# Fitting a minibinder to a flavin reductase-like protein

An arginine offers a binder two things: a charged tip to pair with and a hydrocarbon stem to lean against. One sits on a helix at this site on a flavin reductase-like domain-containing protein from Alphaproteobacteria.

Target sequence: MDLINFRNVLSKFATGVTVVSTIDTNNNPIGMTVNSFSSVSLDPPLVLWSIGIKQPSYDIFMNAKGYSVNILSKDQKDVCNLFSSPIEDKFKKVKYKLSENGFPIIKNSLAWFDCVKWKYYPGGDHQILVAEVKSFFANKYDPLIFWNGSLV

Starting minibinder, 92 residues: SREMEVEAWLIHVEQMEMLEEAKKTGKLDLEKQKELFGELFELLAEIVKDKDATEEFKALKEAYDKIGVHNIEDVEKALDGVQNLFNLMYMS

Here is the predicted structure of the unmutated complex.
Amino acid sequence: MDLINFRNVLSKFATGVTVVSTIDTNNNPIGMTVNSFSSVSLDPPLVLWSIGIKQPSYDIFMNAKGYSVNILSKDQKDVCNLFSSPIEDKFKKVKYKLSENGFPIIKNSLAWFDCVKWKYYPGGDHQILVAEVKSFFANKYDPLIFWNGSLV
Amino acid sequence: SREMEVEAWLIHVEQMEMLEEAKKTGKLDLEKQKELFGELFELLAEIVKDKDATEEFKALKEAYDKIGVHNIEDVEKALDGVQNLFNLMYMS
């Protein structure tokens, strides 16, 4: 299969941008930029995203009790880039609070979901992380959009 | 290695900061930019093997070699390409 062309065709589907975040076993915040976020169900309220098995945070997410989803606003390109980089201690560089479940909520995000693990499924070179939404919030900001491999 | 990944990112950040300053002054040290791109591409050539991005890196390098580094616009285009490669490797 021509993987470059496959990725190119996939990139024609415009998406929002999220930072999905959780805590490790030492209560250190971690997160990563994600464009694979999707809704799943209203009853129960379920969402998903998929994490590449080779991602550095893979084991942390797989062992966590849940995660938060931070939908980024148009003014948060810097947040998108930070959480799509290899650097450490990313949450020292952004303002955040903790959700009721103890997961990072990035300040000034367009919206967020506070989620607990529902069921995880294999998806080839990814794991699909379905979670139940326990609480959520939305602001009135414009969204950050990812299309054709870059931010619009 | 993780050290190589962080080093490559830090070079990219340094180049973006130099570009931002050059947009204000109209002056950019193009020879220094060529040097930094050389270092960056050597690191990226190794990093992409573990990230399933070898072909995308080859395309980036080929475009860079064809265009060269003659002005601020050439640097900006190359850095946009590098940013897209980081997005590919580190977003999910």

The binder's E56 and L88 meet that arginine, target R7. Binder helix 1 and Y90 gather around target P86, while the binder's tail lies along target T33 to S36.

Nothing here is measured: all structures and outcomes are computed predictions. Each candidate is compared with the parent sequence, the best design so far. Residues are the binder's unless labelled as the target's.

## 1. A59I+E62D

Q: Would ordering A59I+E62D give me a better binder?

A: Yes, a better one is predicted, and both substitutions carry forward. On helix 3, I59 reaches target I4, whereas alanine had no steady contact. Position 62 stays out of contact, so the new hydrophobic pairing is the likelier cause.

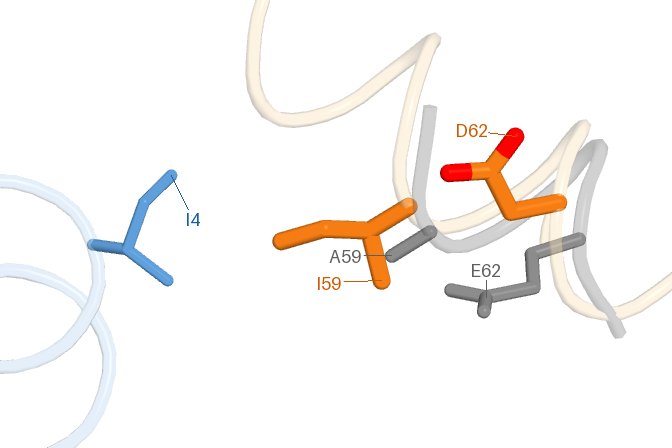
A59I+E62D with target I4; old side chains are gray, new ones orange and target residues blue. Throughout, dashed lines are the polar contacts of just the one model drawn; some don't hold up in repeat predictions, and the text doesn't count them.

## 2. Y90S+S92G

Q: With Y90S+S92G, would the binder hold on more firmly?

A: No, less firmly, by prediction. Serine at 90, on helix 4, keeps target S84 but loses target S85 and P86. The terminal glycine gives up hydrogen bonds to target T33, N35, S36 and G52, bonding to target H126 instead. Either loss could matter.

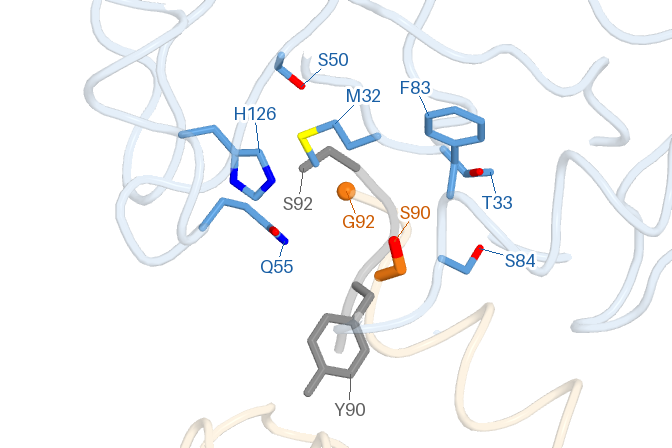
Y90S+S92G with target T33, Q55, S84 and H126.

## 3. V6Y+M89Q

Q: Suppose someone swaps in V6Y+M89Q. Is that an upgrade?

A: No, a large predicted downgrade. In the parent sequence, V6 rests against target P86 and M89's backbone bonds to target Q55. Tyrosine may crowd helix 1, but this candidate cannot be placed reliably, leaving the cause open.

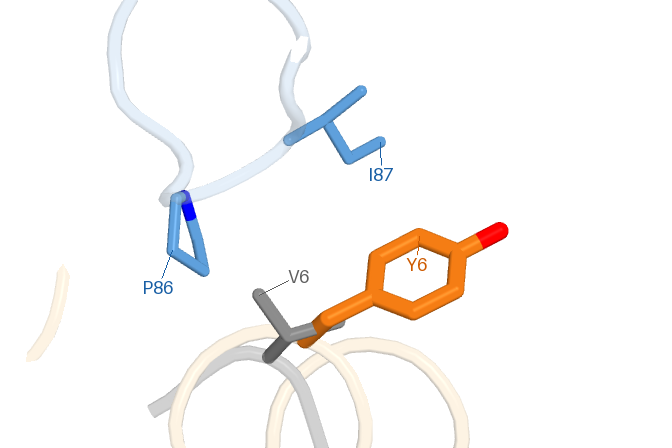
V6Y with target P86 and I87.

## 4. E5M+L88Y

Q: What would you expect E5M+L88Y to do to binding?

A: Probably weaken it greatly, the prediction says. M5 still touches target P86, and Y88, on helix 4, adds a hydrogen bond to target R7. However, V6 leaves target P86 and N87 leaves target F146 and G149, suggesting that the binder sits differently.

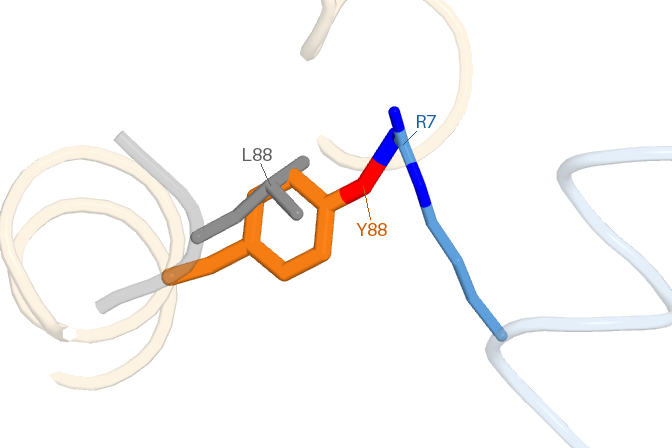
L88Y with target R7.

## 5. E5I+E55R

Q: Does E5I+E55R make the binder stick better?

A: No, predicted binding is far worse. The glutamates lay against target P86 and I4, respectively, and no trustworthy arrangement emerges for their replacements. Losing negative charge might hurt on a site bearing target R7, though that is conjecture.

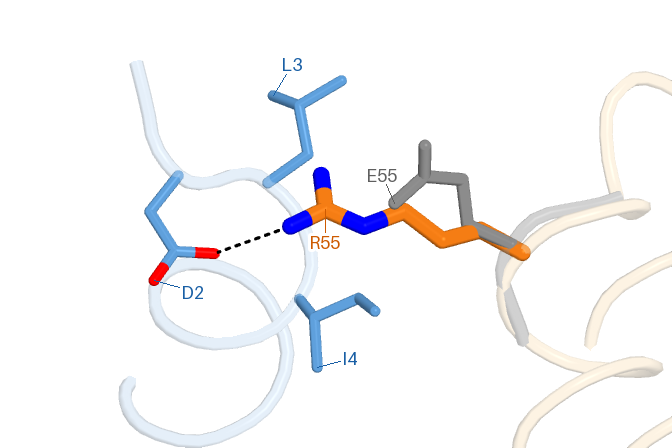
E55R with target D2, L3 and I4.

## 6. F86L+L88Y

Q: What does F86L+L88Y do to binding?

A: It sharply weakens predicted binding. On helix 4, F86 only grazed target S84, while L88 leaned on target R7. The new complex is too uncertain to interpret, although L88Y is now common to two large setbacks.

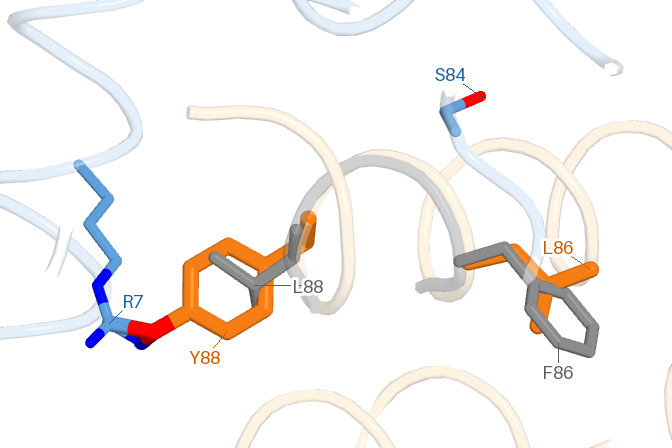
F86L+L88Y with target R7 and S84.

## 7. I59F+L88F

Q: Would I get a better binder from I59F+L88F?

A: No, a worse one is predicted. F88 stays against target R7, but F59 loses isoleucine's contact with target I4, and N87 parts from target F146 and G149. Flat rings may fit here less well than branched side chains.

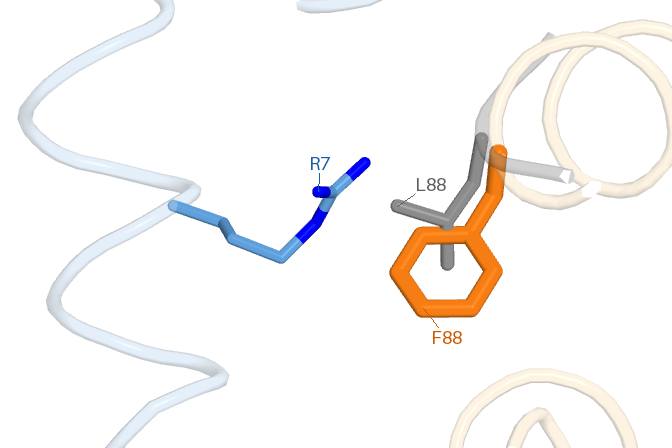
L88F with target R7.

## 8. D50G+Q83N

Q: Would D50G+Q83N give a firmer hold?

A: No, the modelled hold is about the same, so the parent sequence stays. D50 on helix 2 and Q83 on helix 4 merely brushed target K54 and N81, respectively. Those touches disappear, apparently at little cost.

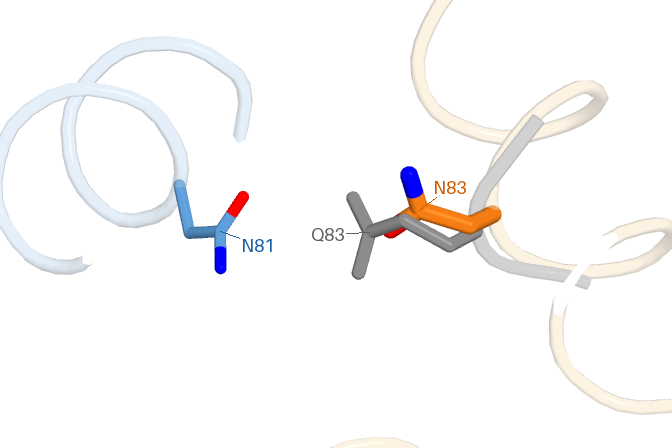
Q83N with target N81.

## 9. L88F+M91I

Q: Would swapping in L88F+M91I be an upgrade?

A: No, a steep computed downgrade. F88 retains target R7, and I91 in the tail retains target T33, N35, S84 and F146, so local contacts explain little. Elsewhere, D52 and E56 lose their salt bridges to target K54 and R7, which may contribute.

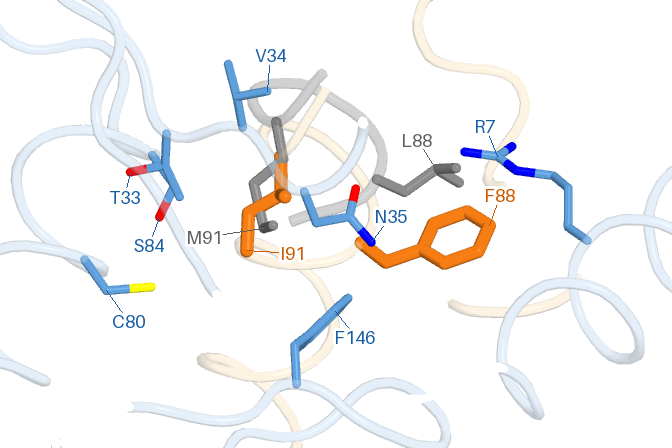
L88F+M91I with target R7, T33, N35, S84 and F146.

## 10. E5R+F86M

Q: How would you expect E5R+F86M to affect binding strength?

A: A large drop is predicted. R5 keeps target P86 and adds a hydrogen bond to target S84's backbone, while M86 has no lasting contact. W9 loses target N81 and D52 its salt bridge to target K54, possibly outweighing the gains.

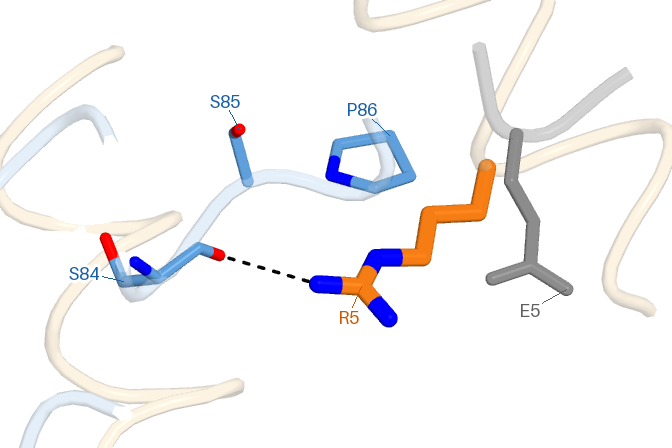
E5R with target S84, S85 and P86.

## 11. K51W+S92N

Q: In your view, does K51W+S92N help the binder stick?

A: Yes, predicted binding improves, and both substitutions join the parent sequence. Serine bonded largely through its backbone; asparagine's amide reaches both the backbone and side chains of target N35 and S36, which seems to suit this polar loop. On helix 2, W51 skims target R7, K54, Q55 and P56, where lysine skimmed only the last. Either substitution could be responsible.

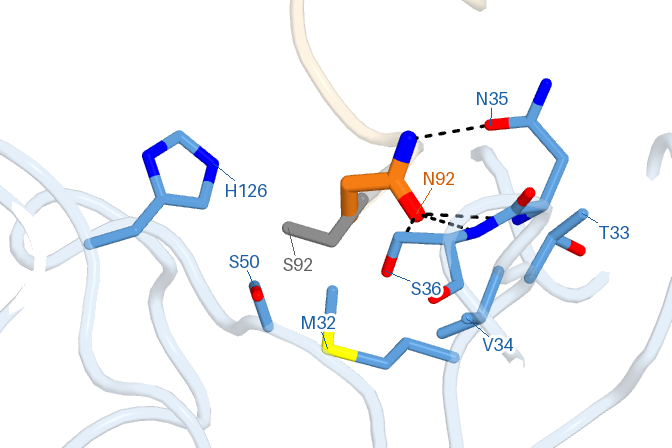
S92N with target T33, N35, S36 and H126.

## 12. D50H+L88K

Q: What happens to binding with D50H+L88K?

A: It is predicted to weaken greatly. K88 puts a positive charge beside target R7, where leucine was neutral, so repulsion is plausible. H50 gains a backbone hydrogen bond to target K54, but N92 loses its bonds to target N35.

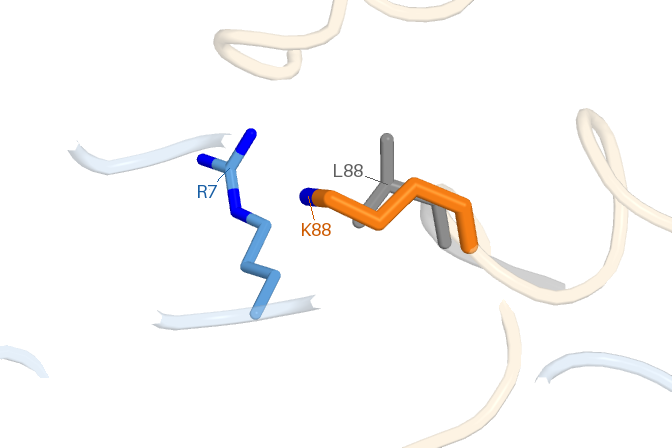
L88K with target R7.

## 13. E56M+Y90S

Q: Would ordering E56M+Y90S improve on what I have?

A: No, the computed result is a worse binder. On helix 3, uncharged M56 cannot keep the salt bridge to target R7. S90 bonds to target T33's backbone but gives up the ring's contacts with target S85 and P86. Both losses may count.

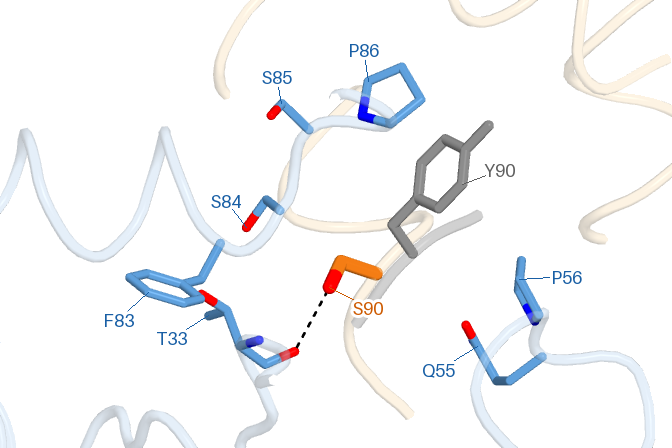
Y90S with target T33, S84, S85 and P86.

## 14. E17D+N87F

Q: Would a binder carrying E17D+N87F grip more firmly?

A: Yes, more firmly in the prediction, and both substitutions are kept. On helix 4, N87 hydrogen-bonded to target S84; F87 instead nestles among target C80, S84, F146 and L151. Covering this largely hydrophobic patch probably explains the gain, since position 17 has no steady contact before or after.

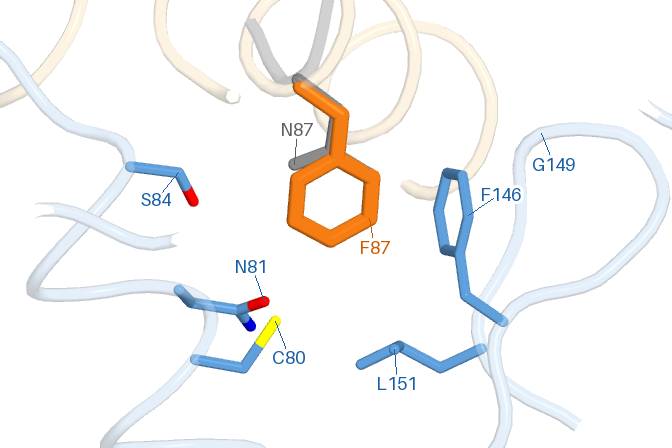
N87F with target C80, S84, F146 and L151.

## 15. L28I+E56D

Q: Suppose L28I+E56D goes in. Is binding upgraded?

A: No, it is a predicted wash, and neither substitution is kept. The shorter D56 preserves the salt bridge to target R7 and touches target I4, suggesting that charge matters more than length. Loop position 28 remains out of contact.

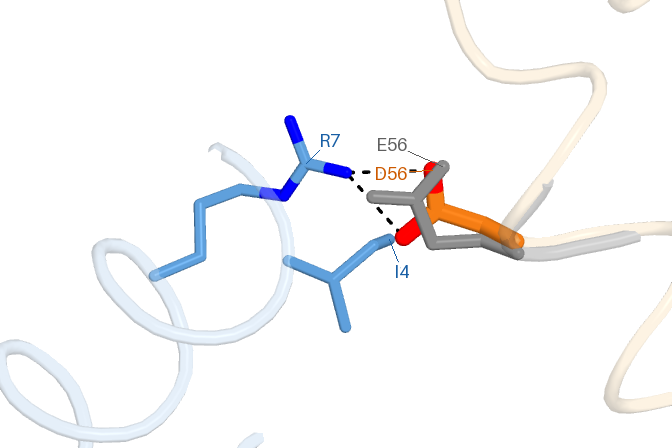
E56D with target I4 and R7.

## 16. L88Y+M91Q

Q: What, if anything, should I expect from L88Y+M91Q?

A: Much weaker predicted binding. Y88 still meets target R7, but Q91 loses methionine's contacts with target V34 and F146, keeping only target T33 and N35. A polar amide probably suits those two hydrophobic neighbours poorly.

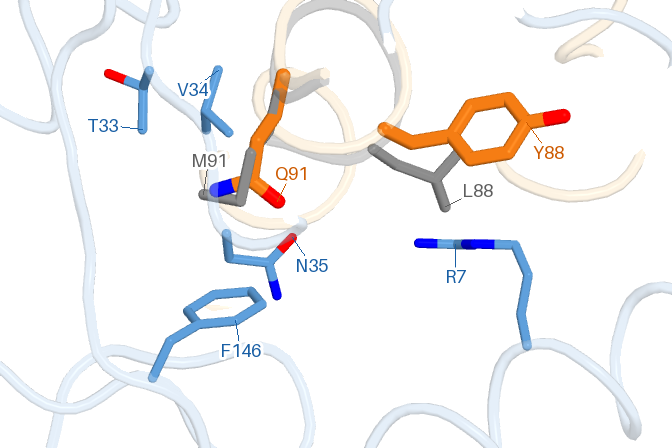
L88Y+M91Q with target R7, T33, V34, N35 and F146.

## What this target wants

The best design is candidate 14, which carries E17D+K51W+A59I+E62D+N87F+S92N and is predicted to bind far better than the start, with a confidently modelled interface.

Final sequence: SREMEVEAWLIHVEQMDMLEEAKKTGKLDLEKQKELFGELFELLAEIVKDWDATEEFKILKDAYDKIGVHNIEDVEKALDGVQNLFFLMYMN

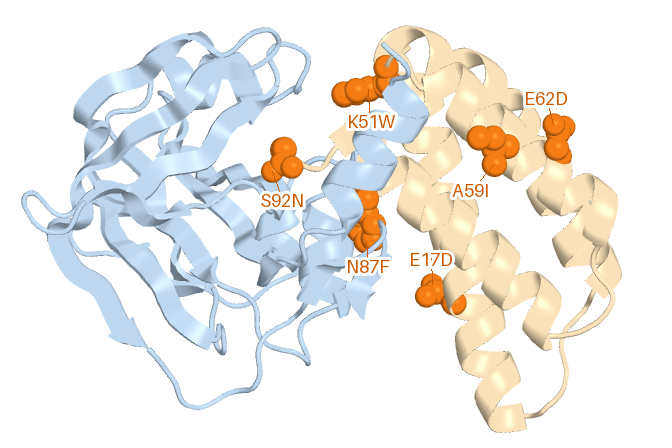
The final complex, with the target pale blue, the binder pale orange and side chains that differ from the start as orange spheres.

The predictions favor hydrophobic side chains of fitting shape: F87 and M91 around target F146, I59 against target I4, and the rings of W9 and Y90 around target P86. At target R7, they favor leucine at 88 and either acidic residue at 56. The tail appears to suit a hydrogen-bonding asparagine beside target N35 and S36.

They disfavor candidates with a ring or positive charge at 88, serine at 90, or the tested replacements for E5 and M91, even when new hydrogen bonds appear. Because every substitution comes paired with another, each of these preferences remains an inference.